# An antibody Fv against a lipoyl-binding domain, mutation by mutation

The starting design is an antibody Fv modelled against a lipoyl-binding domain-containing protein from Candidatus Bipolaricaulota.

Target: MMDIVVPDLGEVGEVKLVRWLVAAGEEVEAGEAVAEVEAEKAVFVVEAPVAGVFDRIIVGPGGITRPGEAIARLRAG

Starting design: VH: QVQLVQSGAEVKKPGASVKVSCKAFGYIFTNYGIHWVRQAPGQGLEWVGWITRKSGRTNYAQKFQGRVTMTRDTSISTAYMELSRLRSDDTAVYYCARSHQPTGEPGIWGQGTMVTVSS VL: DIQMTQSPSSVSASVGDRVTIACRASESVYFFLNWYQQRPGKAPQLLIYAATTLESGVPSRFSGSGSGTDFTLTINSLQPEDFATYYCQQQDVDHSTFGGGTKLEIK

Here is the predicted structure of the unmutated complex.
Amino acid sequence: MMDIVVPDLGEVGEVKLVRWLVAAGEEVEAGEAVAEVEAEKAVFVVEAPVAGVFDRIIVGPGGITRPGEAIARLRAG
Amino acid sequence: QVQLVQSGAEVKKPGASVKVSCKAFGYIFTNYGIHWVRQAPGQGLEWVGWITRKSGRTNYAQKFQGRVTMTRDTSISTAYMELSRLRSDDTAVYYCARSHQPTGEPGIWGQGTMVTVSS
Amino acid sequence: DIQMTQSPSSVSASVGDRVTIACRASESVYFFLNWYQQRPGKAPQLLIYAATTLESGVPSRFSGSGSGTDFTLTINSLQPEDFATYYCQQQDVDHSTFGGGTKLEIK
Repeated sequence: MMDIVVPDLGEVGEVKLVRWLVAAGEEVEAGEAVAEVEAEKAVFVVEAPVAGVFDRIIVGPGGITRPGEAIARLRAG
Repeated sequence: QVQLVQSGAEVKKPGASVKVSCKAFGYIFTNYGIHWVRQAPGQGLEWVGWITRKSGRTNYAQKFQGRVTMTRDTSISTAYMELSRLRSDDTAVYYCARSHQPTGEPGIWGQGTMVTVSS
Repeated sequence: DIQMTQSPSSVSASVGDRVTIACRASESVYFFLNWYQQRPGKAPQLLIYAATTLESGVPSRFSGSGSGTDFTLTINSLQPEDFATYYCQQQDVDHSTFGGGTKLEIK
């Protein structure tokens, strides 16, 4: 079990999770975009770090989070 | 508008098979998985299984293992559920439903297909 | 498998009433509990997901609460279109289980 985290976005302190692009139980590939986060006026994608099964979310749509924090769990495969 | 349209009602004899179709409109078919859920007359909802968006991997409820096959044809945005060795207690309305993102539960549902199994 | 128990199995109420429906899971499902509405002769519709989050287009008179094993759906100021059967449902990556349903009838 592995965490999907918000990447380092430079001098960004808080981001808002805008939407999820994948549902629990679906397979994802390494580098696949799984969520969009918004920092200030820009939208960034969050990618799966490795291939696996998208297990569950930690942060829901509209949730506030930070770079380096986990937003979902991935069952690496 | 997102819509799932299912094939028409079926009447079958015990021992036969049925294949129900579910055609998707208004969204990118391969971005979402498909669930199948049934409801016997006057009864509650019973999950049959689902098929994943990308590889088409399937998970079936234990009760249906060995009798159900879920497939899809992505070129026509259509999912299928085939149930074999039918018996009278398989009489039900069978629904398809698109997976809800991000939590994976049945989201938008088709209109249902009545399958009647009688001798 | 996780069993989902709903109570009551039916309830009679009047337009304008506040109605509460309970759902209990046989083991913890954390907050991964959903509610569906099914009007007679119609397909079910997702009402609430993740215990408390209203699906898009669902009126604010609906609310969900709870976590772990005990969950509640509340309808404030009941409307004529709310007379339906309500199902709770848990979802995980491998399996899904519905509760037995609660039929909400007009008094």

All structures and effects on binding here are computed, not measured. Binder residues are marked HC (heavy chain) or LC (light chain), and unmarked residues are the target's. Numbering is sequential along each chain.

CDR-H2 faces an acidic patch, where HC Arg53, HC Lys54 and HC Arg57 form salt bridges among Glu26, Glu27 and Glu32. HC Trp50 rests on Gly25 and Glu26. In CDR-H3, HC Gln101 lies along Leu21 to Ala23. LC Phe32 meets Arg56, and LC Val93 touches Ala24, Gly25 and Asp55. This design is the first baseline, the best so far against which a variant is judged.

## HC Arg53 to Tyr, HC Lys54 to Arg, LC Val93 to Phe

The predicted effect on binding is strongly unfavorable. Tyrosine cannot replace the salt bridges from HC Arg53 to Glu26 and Glu32, which may matter, but the variant has no reliable pose to inspect. The baseline stays.

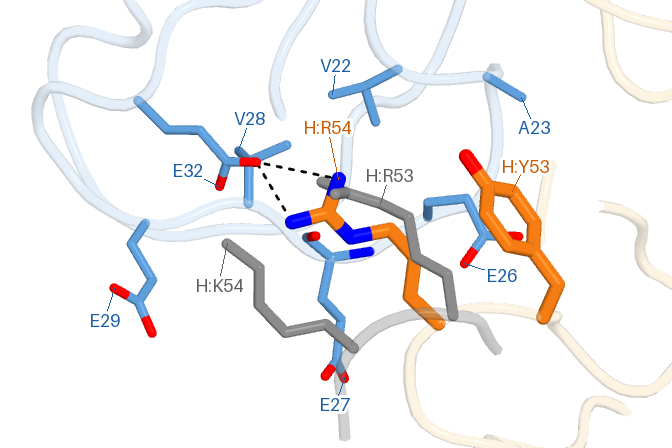
HC Arg53 to Tyr and HC Lys54 to Arg near Glu26, Glu27 and Glu32, with old side chains gray, new ones orange and target residues blue. Here and below, any dashes link polar atoms that lie close in one sampled model; the text counts only contacts that most of the models share.

## HC Trp50 to Arg, HC Ser55 to Tyr, HC Gln101 to Arg, LC Phe32 to Gln

Judged against the baseline, these mutations confer greatly improved predicted binding. The pose shifts, and HC Arg101 leaves the Leu21 stretch to pair with Glu26 and Glu32. HC Arg50 hydrogen-bonds to the Gly25 backbone, LC Gln32 to the Ile57 backbone, and HC Tyr55, through its own backbone, to Glu27. Better charge matching and new hydrogen bonds probably share the credit. This variant becomes the baseline.

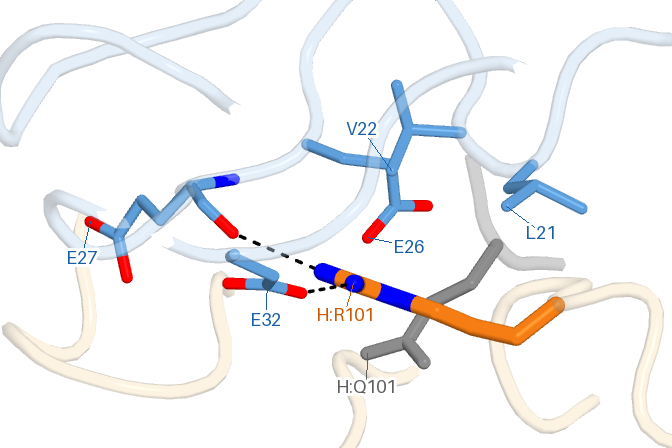
HC Gln101 to Arg near Leu21, Glu26 and Glu32, with the old binder laid onto the new pose.

## HC Arg50 to Gln, HC Arg53 to His, HC Arg57 to Gln, LC Thr53 to Tyr

Carrying these mutations, the binder is predicted to be severely impaired. It cannot be placed with confidence. Stripping arginines from beside the acidic patch is a likelier cause than replacing LC Thr53, which only grazes Arg19 and Pro61.

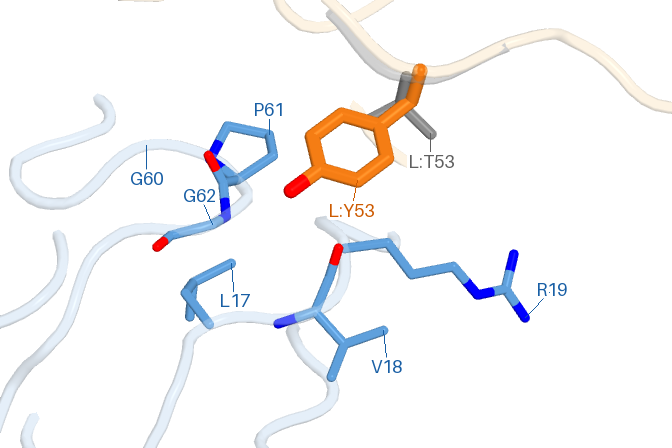
LC Thr53 to Tyr near Arg19 and Pro61, overlaid on the baseline pose.

## HC Arg50 to Ser, HC Lys54 to Phe, HC Arg57 to Gly, LC Phe31 to Gln

If these mutations are made, binding is expected to be far poorer. No dependable pose emerges. The variant gives up the charges that pair with Glu27 and Glu29, along with the ring covering Ile57, Val59 and Gly60, and either loss could contribute.

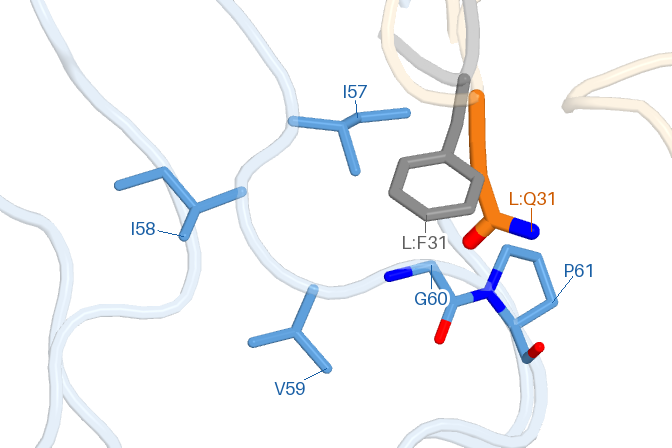
LC Phe31 to Gln near Ile57, Val59 and Gly60, overlaid on the baseline pose.

## HC Arg50 to Tyr, LC Gln32 to Lys, LC Thr52 to Phe

This variant binds much worse, by prediction. In a shifted pose, HC Tyr50 bonds to Glu26 instead of Gly25, and LC Phe52 finds no steady partner. LC Lys32 loses the Ile57 hydrogen bond and brings positive charge beside Arg56, suggesting repulsion.

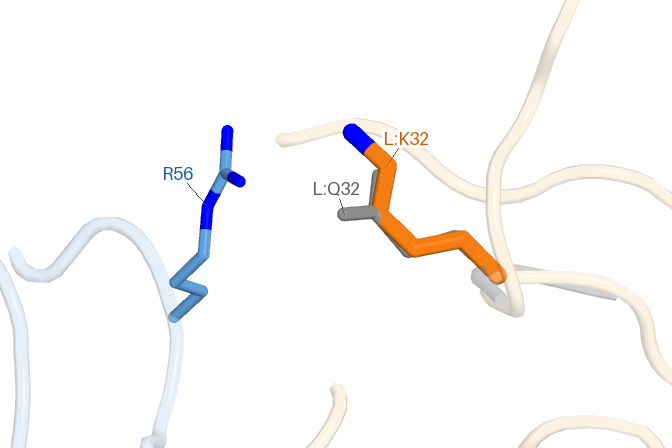
LC Gln32 to Lys beside Arg56, with the old binder laid onto the new pose.

## HC Lys54 to Gly, HC Ser99 to Thr, LC Val93 to Tyr

With these mutations, the modelled binder engages the target far less readily. HC Gly54 loses the Glu29 salt bridge and the backbone bond to Glu27, perhaps because glycine loosens the loop. HC Thr99 drops a hydrogen bond to Glu26. LC Tyr93 keeps valine's contacts with Asp55 and Arg75, but neighboring LC Asp94 no longer pairs with Arg75.

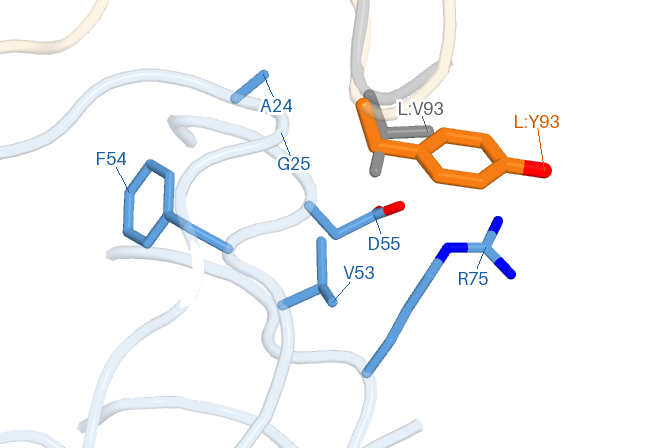
LC Val93 to Tyr near Asp55 and Arg75.

## HC Arg57 to Gln, HC Arg101 to Tyr, LC Ala50 to Tyr

The computed effect on binding is highly unfavorable. The pose moves, with HC Tyr101 lying along Leu21 to Ala23 and HC Gln57 scarcely reaching Glu27. Both positions lose their salt bridges, and added packing of LC Tyr50 against Ile57 apparently cannot compensate.

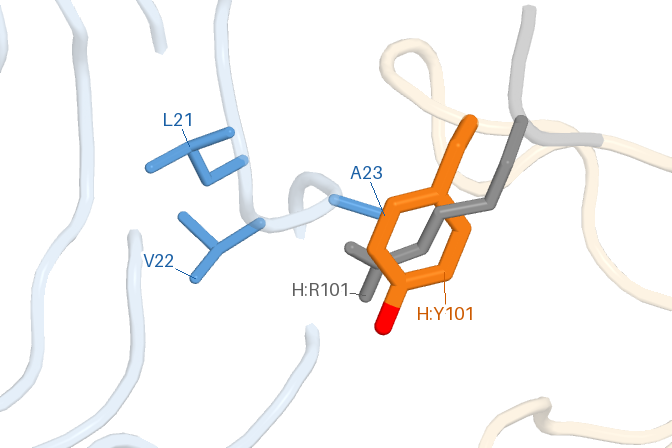
HC Arg101 to Tyr near Leu21, Val22 and Ala23, with the old binder laid onto the new pose.

## HC Lys54 to Ile, LC Tyr30 to Ser, LC Val93 to Tyr

Against the baseline, this set confers improved predicted binding. HC Ile54 gives up the Glu29 salt bridge but, unlike glycine, keeps the backbone bond to Glu27 and leans on both glutamates. Side-chain bulk may therefore matter more than charge here. The small LC Ser30 trades a hydrogen bond to Arg56 for one to the Ile57 backbone, while the LC Ser28 backbone picks up Arg56. LC Tyr93 rests on Arg75; having appeared in both a loss and a gain, its contribution is unclear. All three are carried forward as the new baseline.

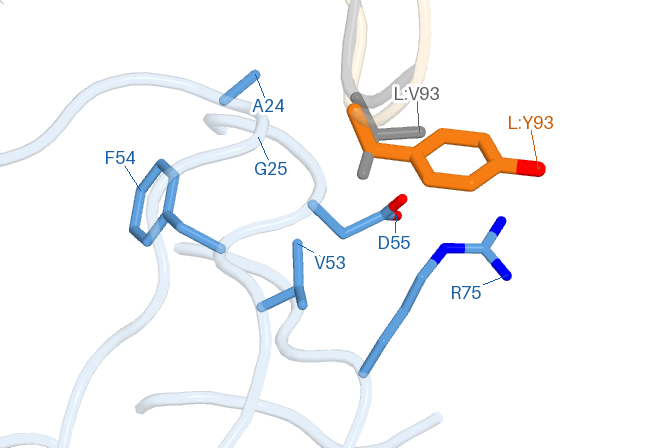
LC Val93 to Tyr beside Asp55 and Arg75.

## HC Tyr55 to Ser, HC Arg57 to Ile, LC Gln32 to Asp

Carrying these mutations, the binder is essentially unchanged in predicted binding. HC Ile57 replaces the Glu27 salt bridge with packing, possibly offset by an extra hydrogen bond from HC Ser55 to that glutamate. LC Asp32 preserves the Ile57 backbone bond. The baseline is kept.

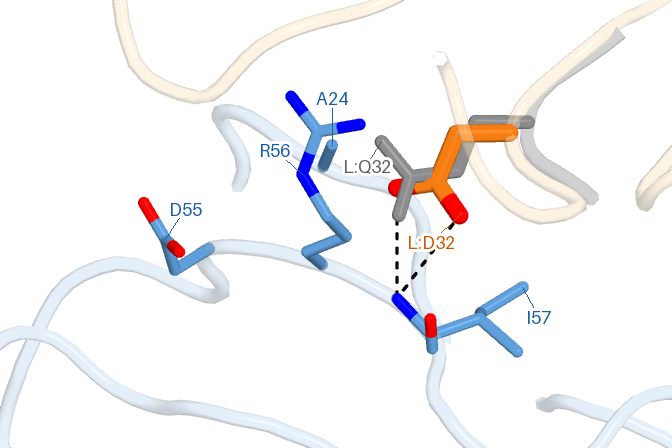
LC Gln32 to Asp near Arg56 and Ile57.

## HC Ile54 to Leu, HC Ser99 to Thr, LC Gln32 to Pro, LC Asp92 to Glu

With this set, binding is expected to be much poorer. The binder shifts, HC Leu54 loses the backbone bond to Glu27, and neither LC Pro32 nor LC Glu92 holds a steady contact. Proline, lacking glutamine's reach and polar tip, is a plausible but unproven cause.

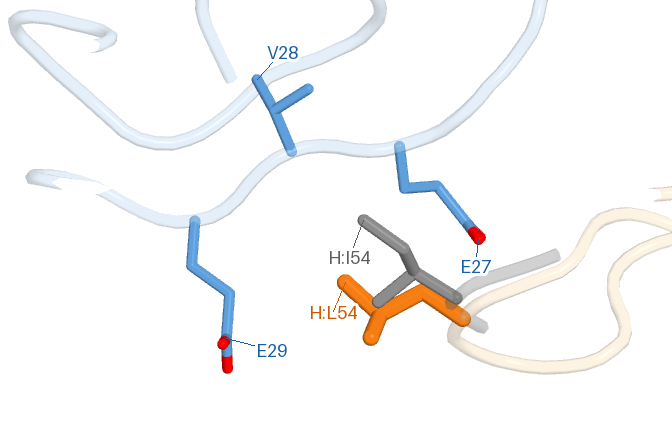
HC Ile54 to Leu near Glu27, Val28 and Glu29, with the old binder laid onto the new pose.

## HC Arg50 to Asn, HC Thr52 to Asn, HC Arg53 to Leu, LC Gln32 to Trp

This variant is predicted to bind far worse. Its placement is too uncertain to read contacts from. Every replaced residue hydrogen-bonds to Gly25, Glu27 or Ile57 in the baseline, so both chains may lose their footing.

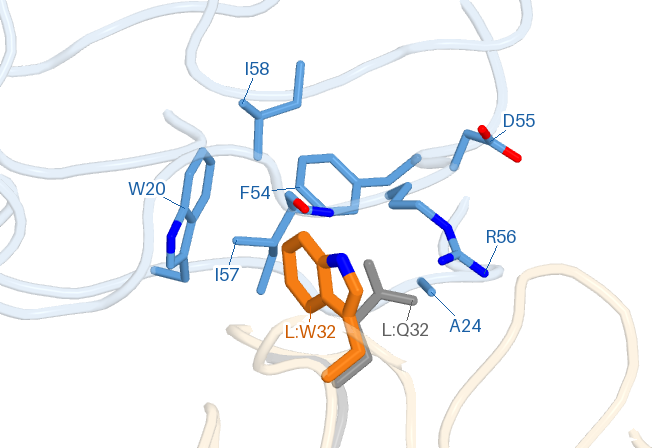
LC Gln32 to Trp near Ala24, Arg56 and Ile57, overlaid on the baseline pose.

## HC Arg57 to Asn, LC Tyr49 to Ala, LC Ala50 to Tyr, LC Tyr93 to Phe

So mutated, the binder is computed to bind less readily. LC Tyr50 reaches beyond Pro61 to Trp20, Val22 and Ile57 and adds hydrogen bonds to the target backbone. HC Asn57, however, trades the Glu27 salt bridge for a hydrogen bond and releases Gly77. With so much contact gained, the contacts do not clearly explain the decline.

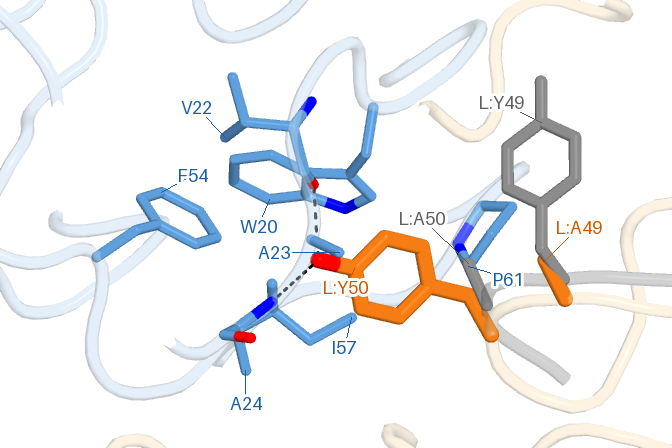
LC Ala50 to Tyr and LC Tyr49 to Ala near Trp20, Val22, Ile57 and Pro61.

## HC Arg50 to Trp, HC Arg101 to Tyr, LC Ser30 to Arg, LC Gln32 to Asp

The prediction for this combination is strongly unfavorable. As the pose shifts, HC Trp50 loses the Gly25 hydrogen bond, HC Tyr101 the Glu32 salt bridge, and both LC positions their bonds to Ile57. LC Arg30 also sits near Arg56, so charge matching probably suffers on both chains.

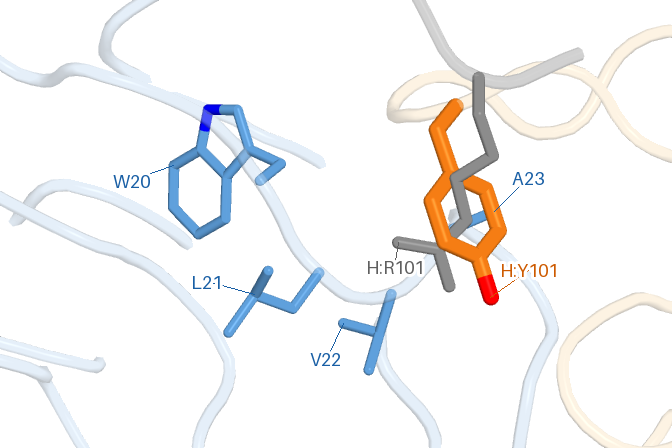
HC Arg101 to Tyr near Leu21, Val22 and Ala23, with the old binder laid onto the new pose.

## HC Ser99 to Thr, HC Gly104 to Leu, LC Gln32 to Asp

Judged against the baseline, these mutations confer no real change in predicted binding. HC Thr99 fits more closely against Glu26, HC Leu104 makes no lasting contact, and LC Asp32 reproduces glutamine's interactions. None is carried forward.

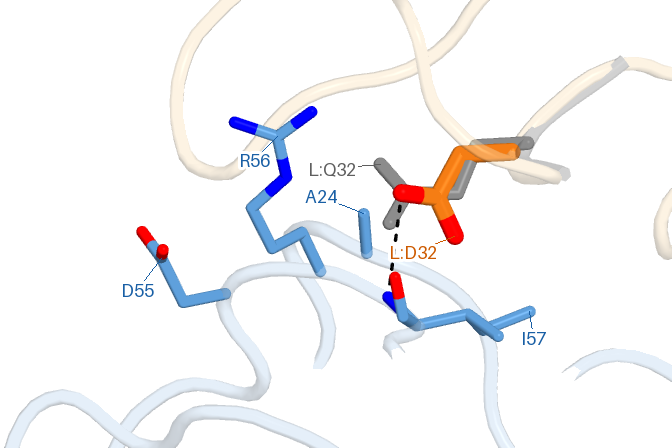
LC Gln32 to Asp near Ala24, Arg56 and Ile57.

## HC Ser99 to Thr, LC Gln32 to Asp, LC Thr53 to Ser

Carrying this set, the binder is about unchanged in modelled binding. HC Thr99 and LC Asp32 behave as in the previous variant, and LC Ser53, like the threonine it replaces, only brushes Pro61. The baseline stands.

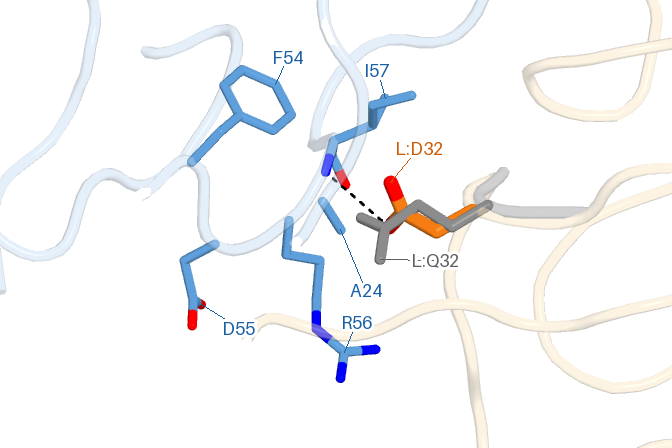
LC Gln32 to Asp beside Ala24, Arg56 and Ile57.

## HC His35 to Phe, HC Arg53 to Met, HC Arg57 to Lys, LC Tyr93 to Arg

If these mutations are made, predicted binding is far poorer. HC Met53 loses the Glu32 salt bridge, and HC Lys57, though still positive, lets go of Glu27. LC Arg93 pairs with Asp55 but approaches Arg56, which may cancel the benefit. HC Phe35, like the histidine, has no steady target contact.

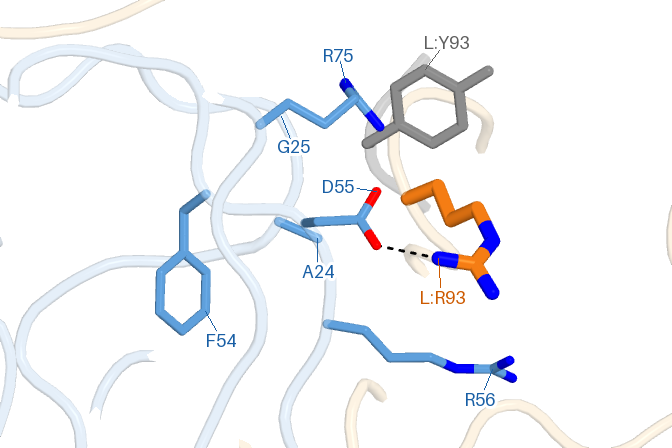
LC Tyr93 to Arg near Gly25, Asp55 and Arg56.

## HC Arg53 to Asn, HC Arg57 to Glu, HC Ser99 to Asn, LC Ala50 to Val

This variant is expected to bind worse. HC Asn53 still hydrogen-bonds to Glu27 but loses Glu32, and HC Glu57 sets a negative charge beside Glu27. New packing, of HC Asn99 against Glu26 and LC Val50 against Trp20 and Ile57, may soften the loss.

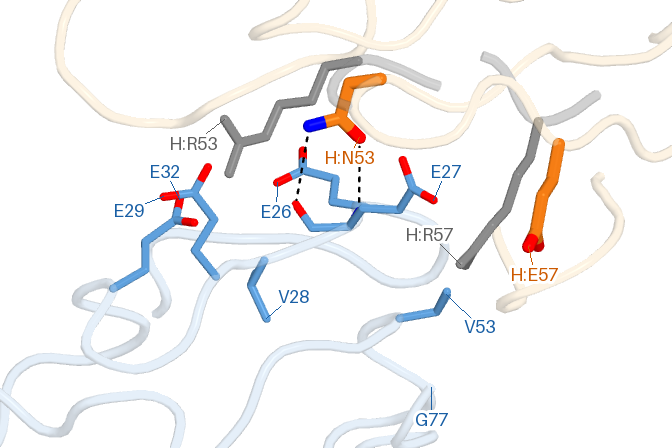
HC Arg53 to Asn and HC Arg57 to Glu near Glu27, Glu32 and Gly77.

## The final design and what the target wants

The best design is the baseline established by HC Lys54 to Ile, LC Tyr30 to Ser and LC Val93 to Tyr, which also inherits HC Arg50, HC Tyr55, HC Arg101 and LC Gln32. Its interface is confidently modelled, and it is predicted to bind far better than the start.

Final design: VH: QVQLVQSGAEVKKPGASVKVSCKAFGYIFTNYGIHWVRQAPGQGLEWVGRITRIYGRTNYAQKFQGRVTMTRDTSISTAYMELSRLRSDDTAVYYCARSHRPTGEPGIWGQGTMVTVSS VL: DIQMTQSPSSVSASVGDRVTIACRASESVSFQLNWYQQRPGKAPQLLIYAATTLESGVPSRFSGSGSGTDFTLTINSLQPEDFATYYCQQQDYDHSTFGGGTKLEIK

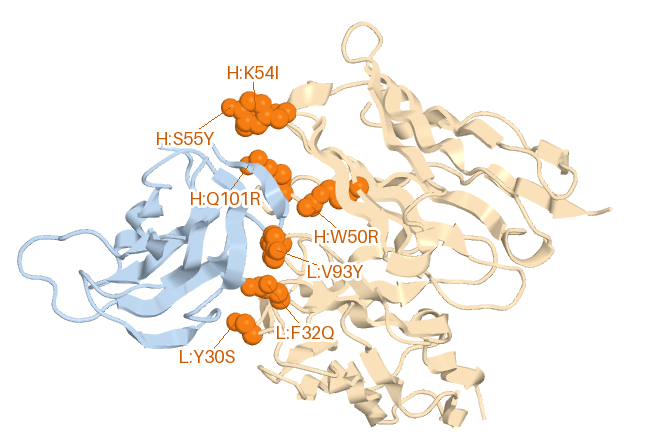
The final complex, with the target pale blue, the binder pale orange and side chains that differ from the start as orange spheres.

Because mutations always come in groups, preferences at single positions are inferences. Facing the stretch from Gly25 to Glu32, the predictions favor HC Arg50, HC Arg53 and HC Arg101: every variant that removes one fares worse. HC position 54 seems to need a side chain, such as isoleucine, that packs while preserving the backbone bond to Glu27. HC Arg57 is more negotiable, since isoleucine is tolerated alongside HC Ser55 and LC Asp32.

Around Arg56 and Ile57, the predictions favor polar residues that reach the target backbone: serine at LC position 30 and glutamine or aspartate at LC position 32, with LC Phe31 covering the adjacent nonpolar surface. They disfavor positive charge near Arg56, negative charge near Glu27, and giving up the arginines' salt bridges to Glu32 in exchange for more packing.